# Tuning a nanobody against nascent polypeptide-associated complex protein

The target was the nascent polypeptide-associated complex protein from Candidatus Marsarchaeota.

Target sequence: MGIKIRESDLKKIMRQIGISSQETIEAEEVVIIGKQKKIHIKEPNVFKIVMQGQTLYQIIGGVEIEENTMIVNVNQDDVNFIASQAGVSEEIAKKVLMEEKGDVAKALIRLKGKSV

Starting nanobody, numbered sequentially: QVQLQESGGGLVQAGGSLRLSCAASGSTSSIFAMGWYRQAPGKEREFVATILRVGITNYADSVKGRFTISRDNAKNTVYLQMNSLKPEDTAVYYCAVLLVSYGGEPEFYMYWGQGTQVTVSS

Co-folded model of the target and the binder:
Amino acid sequence: MGIKIRESDLKKIMRQIGISSQETIEAEEVVIIGKQKKIHIKEPNVFKIVMQGQTLYQIIGGVEIEENTMIVNVNQDDVNFIASQAGVSEEIAKKVLMEEKGDVAKALIRLKGKSV
Amino acid sequence: QVQLQESGGGLVQAGGSLRLSCAASGSTSSIFAMGWYRQAPGKEREFVATILRVGITNYADSVKGRFTISRDNAKNTVYLQMNSLKPEDTAVYYCAVLLVSYGGEPEFYMYWGQGTQVTVSS
Repeated sequence: MGIKIRESDLKKIMRQIGISSQETIEAEEVVIIGKQKKIHIKEPNVFKIVMQGQTLYQIIGGVEIEENTMIVNVNQDDVNFIASQAGVSEEIAKKVLMEEKGDVAKALIRLKGKSV
Repeated sequence: QVQLQESGGGLVQAGGSLRLSCAASGSTSSIFAMGWYRQAPGKEREFVATILRVGITNYADSVKGRFTISRDNAKNTVYLQMNSLKPEDTAVYYCAVLLVSYGGEPEFYMYWGQGTQVTVSS
């Protein structure tokens, strides 16, 4: 049988096992952005632990949604073209082009608002 | 519910070595930490070593450098390799498992093994 640890005893036990602090993180979502995929965990239970000067986050439960992420190199000529045609800065054109995964037509449509 | 089975205790001369094992069975997915405590006659139970699920370890100062805790994830088994044993290490060694239950506020539960005797003679 497991013995539930009273809150008064919990701090002693945590110190004995080397945990200097612990905290529940109220989170609606955890997002993990990887090189090849992006993972969304909705309504997770998140527990933060500090042990030996290291911080650990424990994520339990929640609904996991995965999407593939492709790294897209954008052509500067395309960035310049979009900036010129949409009347926006190269910074804005590059950002939108990267968000549209290198698709010049989609980036132009988005920046112009209405393109048929 | 978790059941714990220790093994590996015994009689050894000072300077010798023993390896303790503790196998966990039952609802093991909620195990937060596994470890060892010990109790010498007439003394309170004291912490020896722990290993977190993610593999981070901690040791009591009295055993650092001599004892090594490790885990076999496939078998849900924790080991305590005890080297350079001293008469002061004589005690009953208890496997301990700390479970966490989530459902709002975390609740922590301690499970204890039956203990295994380690006796270190001079």

All structures and binding effects here were computed, not measured.

## Trial 1: N58→L + V100→D + M110→W

With N58→L + V100→D + M110→W, predicted affinity fell far below that of the parent, the starting nanobody. Binder N58 had hydrogen-bonded to the backbone of target Q16, M110 had rested against target I5 and I13, and V100 had lacked a steady partner. The variant could not be placed reliably, leaving the cause unclear, and was dropped.

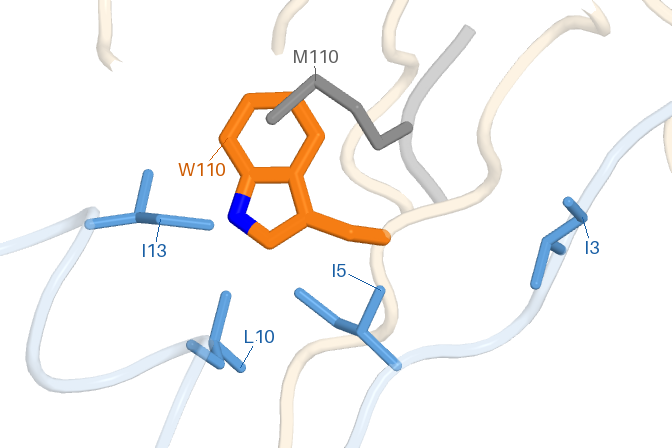
M110→W near target I3, I5, L10 and I13, with the old side chain gray, the new one orange and target residues blue. Each close-up shows one of several predicted models, with close polar atoms joined by dashes; the discussion ignores those that don't recur across predictions.

## Trial 2: N58→K + M110→W

The binder took on N58→K + M110→W, and its modelled affinity held about steady. K58 lost the hydrogen bond but stayed against target I17 and G18, while W110 kept methionine's contacts, including a backbone bond to target I3. The parent stayed. Tolerance of W110 here suggested that L58 or D100 lay behind the previous loss.

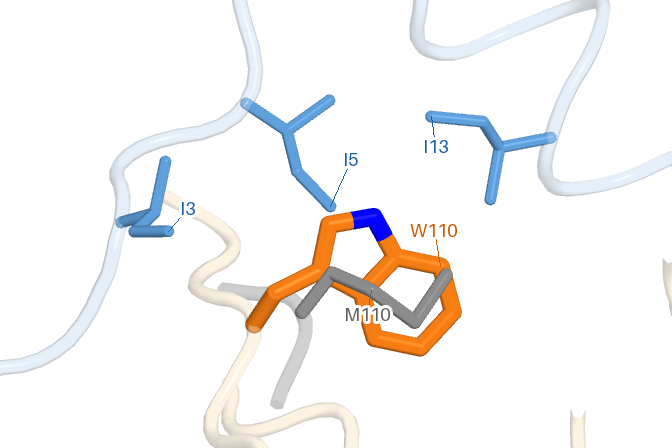
M110→W beside target I3, I5 and I13.

## Trial 3: T50→D + F108→L

T50→D + F108→L made a worse predicted binder, which was discarded. Binder T50 had touched target I17, and F108 had nestled among target I5, L10, M14 and F47. No dependable binding geometry emerged, but either a charge beside isoleucine or a smaller residue in that greasy patch could have hurt.

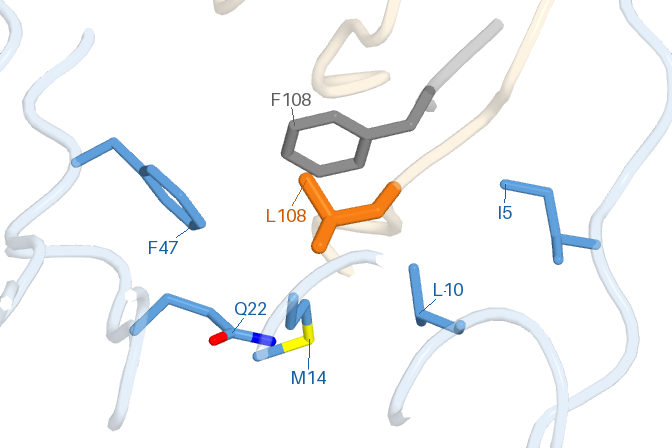
F108→L among target I5, L10, M14 and F47.

## Trial 4: I56→M + F108→W

I56→M + F108→W was estimated to boost binding, giving a new parent. In CDR2, M56 retained target M51 and L56 and also reached Q54. In CDR3, W108 kept its hydrophobic neighbours and its backbone bond to target I5. Methionine's reach and tryptophan's broader ring plausibly covered more surface, though their effects could not be separated.

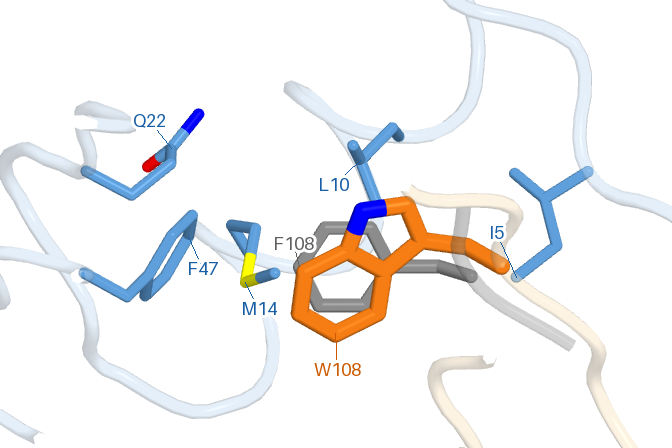
F108→W among target I5, L10, M14 and F47.

## Trial 5: S30→Y + F32→Y

The CDR1 mutant S30→Y + F32→Y was predicted to be affinity-enhancing and became the parent. Y32 still touched target M14 and I19 but traded I49 for packing and a hydrogen bond with Q58. Position 30 had no consistent contact before or after. Tyrosine may suit the partly polar surroundings of position 32, although neither mutation was tested alone.

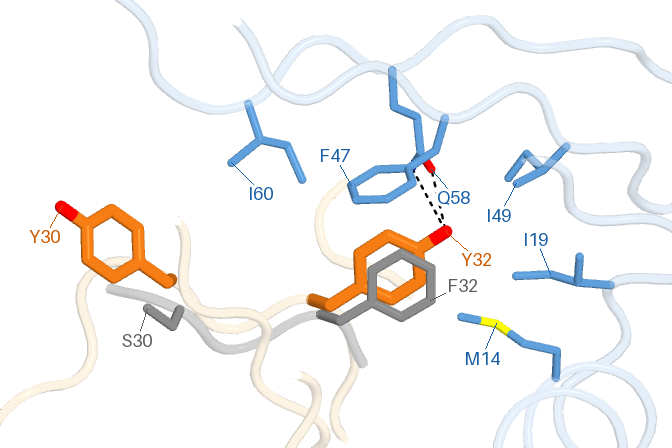
S30→Y + F32→Y with target M14, I19, I49 and Q58.

## Trial 6: T57→F + W108→L

Predicted affinity for T57→F + W108→L went down, so the parent stood. F57 lost threonine's backbone hydrogen bond to target Q52. L108 kept its backbone bond but gave up the packing against target I5, L10, M14 and F47. As in trial 3, leucine seemed too small for this patch.

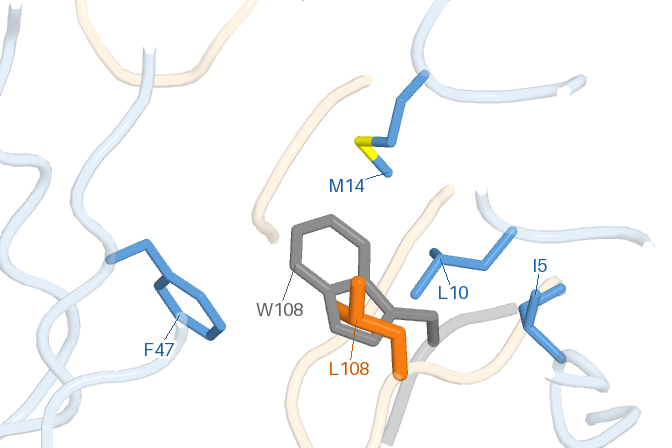
W108→L among target I5, L10, M14 and F47.

## Trial 7: Y32→L + A33→G

With Y32→L + A33→G, computed affinity dropped sharply, and neither mutation was kept. L32 touched only target I49, abandoning M14, I19 and Q58, while G33 lost alanine's faint contact with target I17. Removing the ring probably left a gap, and glycine may have loosened CDR1.

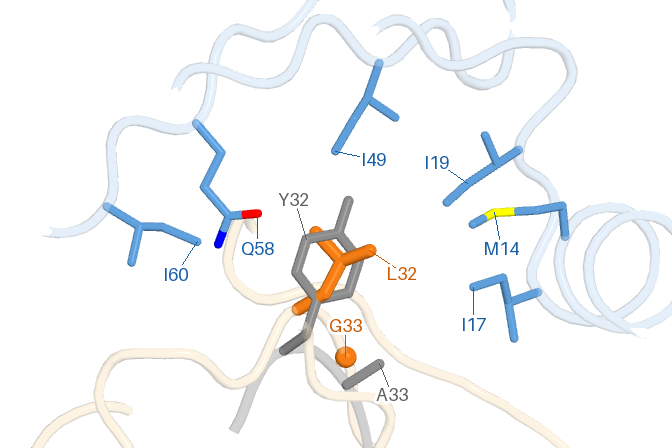
Y32→L + A33→G with target M14, I17, I19, I49 and Q58.

## Trial 8: G104→F + Y109→P

G104→F + Y109→P altered CDR3, and expected affinity fell steeply. Binder G104 had grazed target N45, and Y109 had leaned on target K4. The variant had no trustworthy placement and was set aside. Proline may have distorted the stretch between binder residues 108 and 110, both of which bonded to the target's backbone.

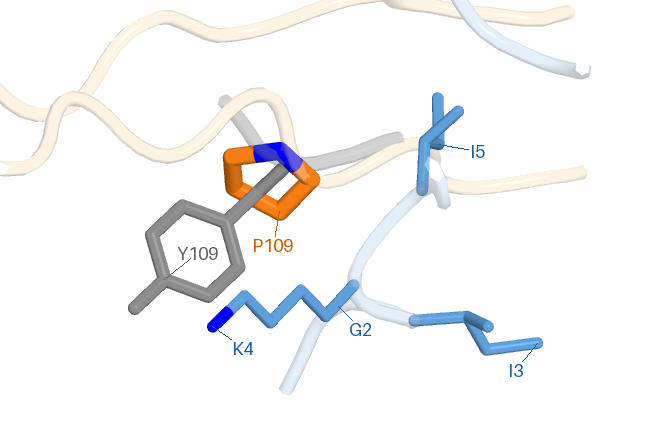
Y109→P beside target G2, I3, K4 and I5.

## Trial 9: Y32→F + T57→A

Y32→F + T57→A brought essentially no change in predicted binding, and the parent remained. F32 kept target M14, I19 and Q58, added F47 and I60, and bonded to Q58 through its backbone. A57 preserved the backbone bond to target Q52. The ring at 32 thus appeared more important than its hydroxyl.

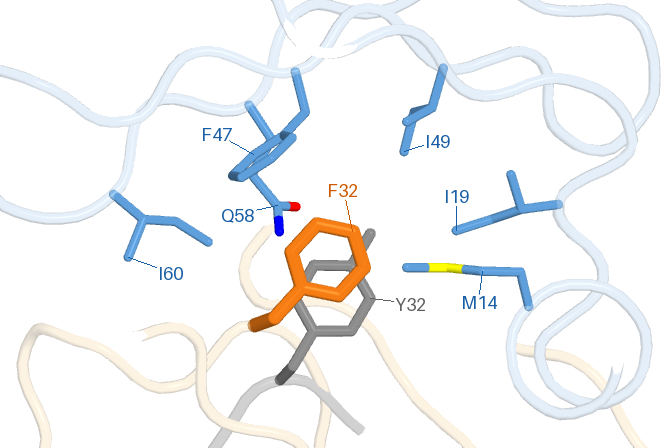
Y32→F among target M14, I19, F47, Q58 and I60.

## Trial 10: L52→F + V100→N

L52→F + V100→N was estimated to diminish binding and was not kept. F52 added target I17 and I19 to leucine's M51 contact, and N100 pressed against target F47, which valine had only brushed. These gains did not explain the loss, though burying a polar amide against a ring may have been costly.

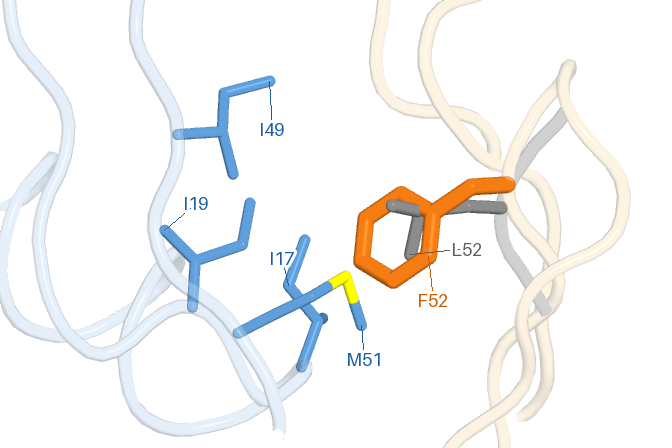
L52→F near target I17, I19, I49 and M51.

## Trial 11: R53→P + Y102→R

R53→P + Y102→R was computed to be affinity-enhancing and became the parent. Position 53 had no steady contact either way. R102 only skimmed target N45, whereas tyrosine had covered N45, I60 and G61. Meanwhile, binder S29 gained a backbone bond to target G61, Y30 settled against that glycine, and Y32 hydrogen-bonded to target Q22. Removing Y102 may have made room for CDR1, or proline may have reshaped CDR2.

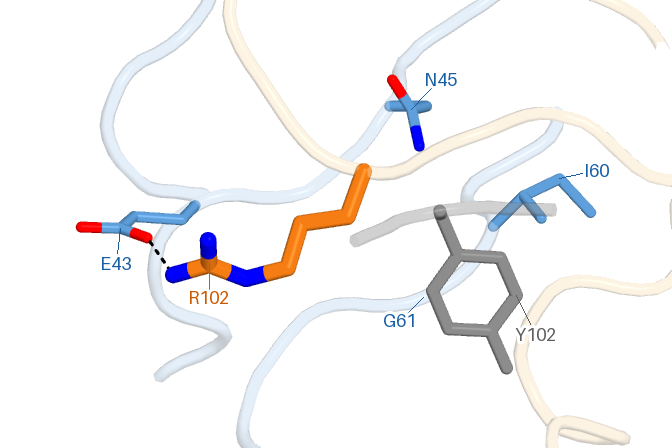
Y102→R near target E43, N45, I60 and G61.

## Trial 12: N58→H + P106→N + Y111→H

Predicted affinity for N58→H + P106→N + Y111→H stayed about the same, leaving the parent in place. H58 lost the bond to target Q16, and N106 loosened proline's hold on target T24 and F47. H111 kept target M1 and G2 and added a hydrogen bond to the latter's backbone, perhaps offsetting those losses.

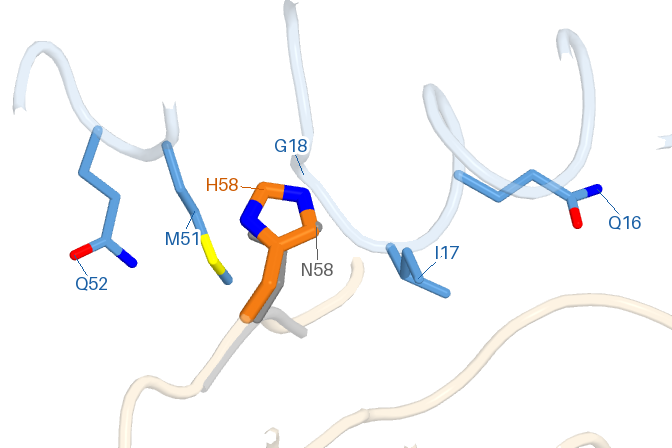
N58→H beside target Q16, I17 and G18.

## Trial 13: S29→A + P53→E

With S29→A + P53→E, modelled affinity decreased, and the pair was rejected. A29 lost the backbone bond to target G61, and binder Y32 and W108 both let go of target Q22. E53, like proline, had no regular partner. Since alanine can make the same backbone bond as serine, a change in loop shape seemed plausible.

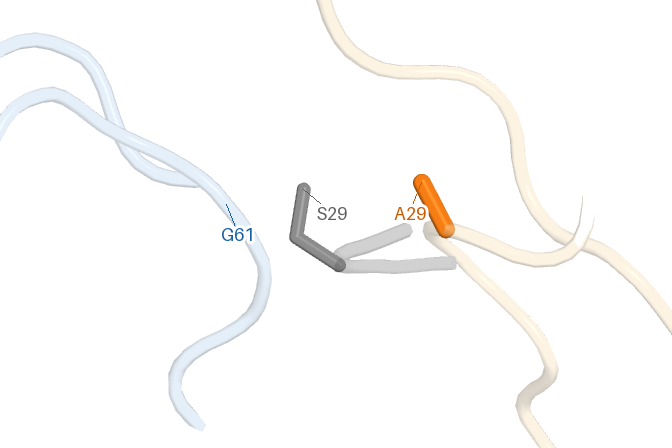
S29→A beside target G61.

## Trial 14: V100→I + M110→I

The binder received V100→I + M110→I, and its predicted affinity fell, so the parent stayed. I100 matched valine's contacts with target N45, F47 and I60. I110 kept its backbone bond and target I5 but lost I13, which the longer methionine and tryptophan had both reached. That shortfall may have mattered, as may the lost backbone bond from binder S101 to target N45.

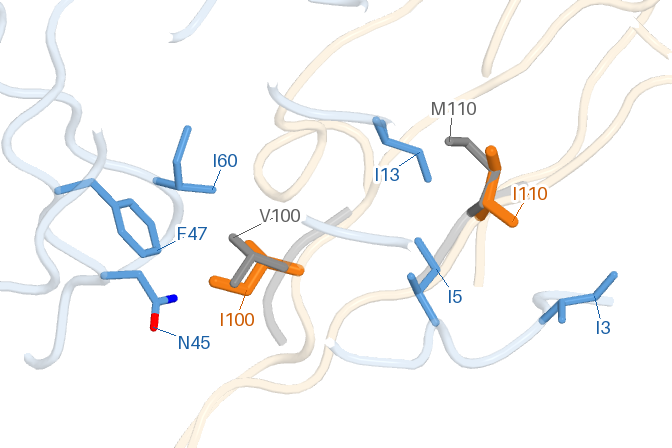
V100→I + M110→I with target I3, I5, I13, N45, F47 and I60.

## Trial 15: S29→D + T57→S + L99→T

S29→D + T57→S + L99→T made a better predicted binder, and all three were carried forward. D29 and S57 preserved the backbone bonds to target G61 and Q52 respectively, while position 99 still lacked a stable contact. Binder Y30 newly touched target I60, but the contacts otherwise did little to explain the gain.

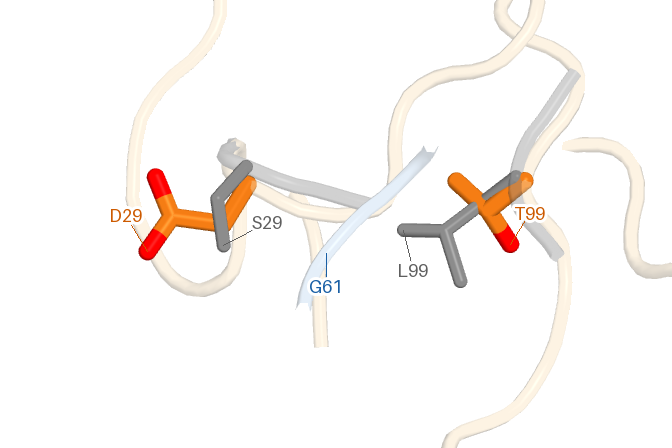
S29→D + L99→T with target G61.

## Trial 16: Y32→I + N58→H

Y32→I + N58→H was estimated to weaken binding and was discarded. I32 retained only target F47, losing M14, I19, Q58 and the Q22 hydrogen bond. H58 again lost the bond to target Q16. Because H58 had been tolerated in trial 12, the missing ring at 32 was the likelier cause.

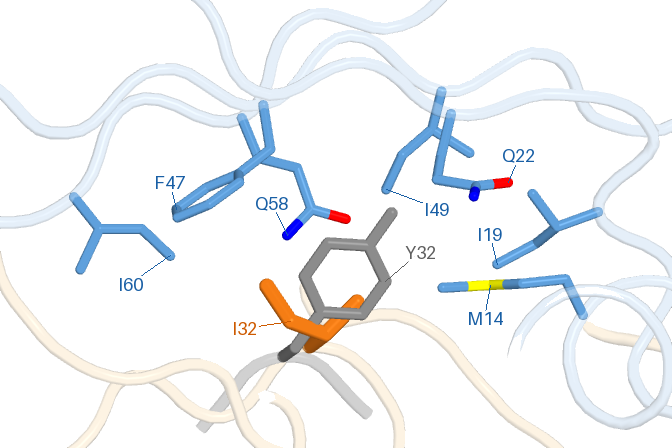
Y32→I among target M14, I19, Q22, F47 and Q58.

## Trial 17: T50→Q + L52→Y + Y111→F

T50→Q + L52→Y + Y111→F was predicted to be strongly affinity-reducing and was not adopted. Q50 and F111 kept their predecessors' contacts, while Y52 held target M51 but swapped I17 for I19. Binder D29 and Y30 both lost target G61, so extra bulk in CDR2 may have shifted the nanobody's seating.

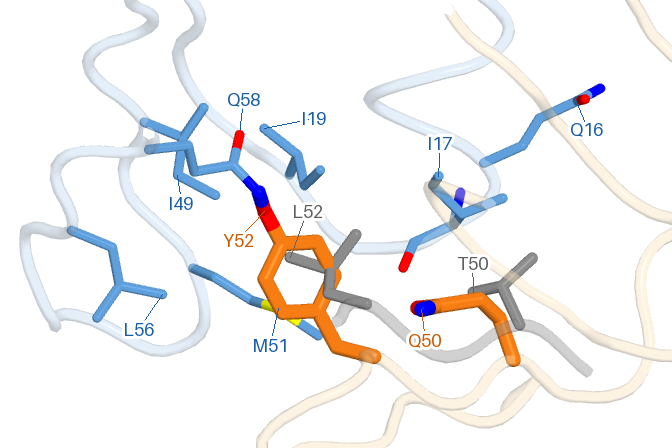
T50→Q + L52→Y near target I17, I19 and M51.

## The resulting design

The best design came from trial 15 and was predicted to bind far better than the start. It carried S29→D + S30→Y + F32→Y + R53→P + I56→M + T57→S + L99→T + Y102→R + F108→W.

Final sequence: QVQLQESGGGLVQAGGSLRLSCAASGSTDYIYAMGWYRQAPGKEREFVATILPVGMSNYADSVKGRFTISRDNAKNTVYLQMNSLKPEDTAVYYCAVLTVSRGGEPEWYMYWGQGTQVTVSS

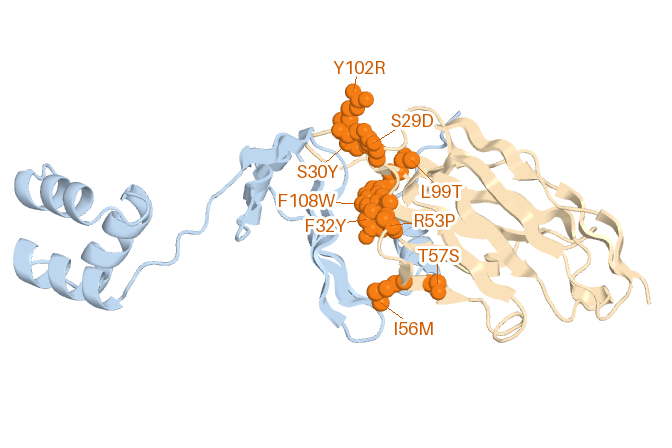
The final complex, with the target pale blue, the binder pale orange and side chains that differ from the start as orange spheres.

## What this target wants from a binder

The predictions favored hydrophobic packing held in register by backbone hydrogen bonds. In CDR3, binder positions 108 and 110 paired with the backbone of target I5 and I3, beside a salt bridge from binder E107 to target K4. A large aromatic suited 108, and a side chain long enough to reach target I13 suited 110.

In CDR1, they favored tyrosine or phenylalanine at 32, against target M14 and I19, with binder residues 29 and 30 near target G61. In CDR2, they favored moderately sized T50 and L52 against target I17, methionine at 56 and a small residue at 57. Position 58 was more forgiving, accepting lysine or histidine.

The changes to avoid were removing the rings at 32 or 108, enlarging 52, placing proline at 109, and the tested replacements of T50 and V100. Each came with other mutations, so these cautions remain inferences from predicted binding.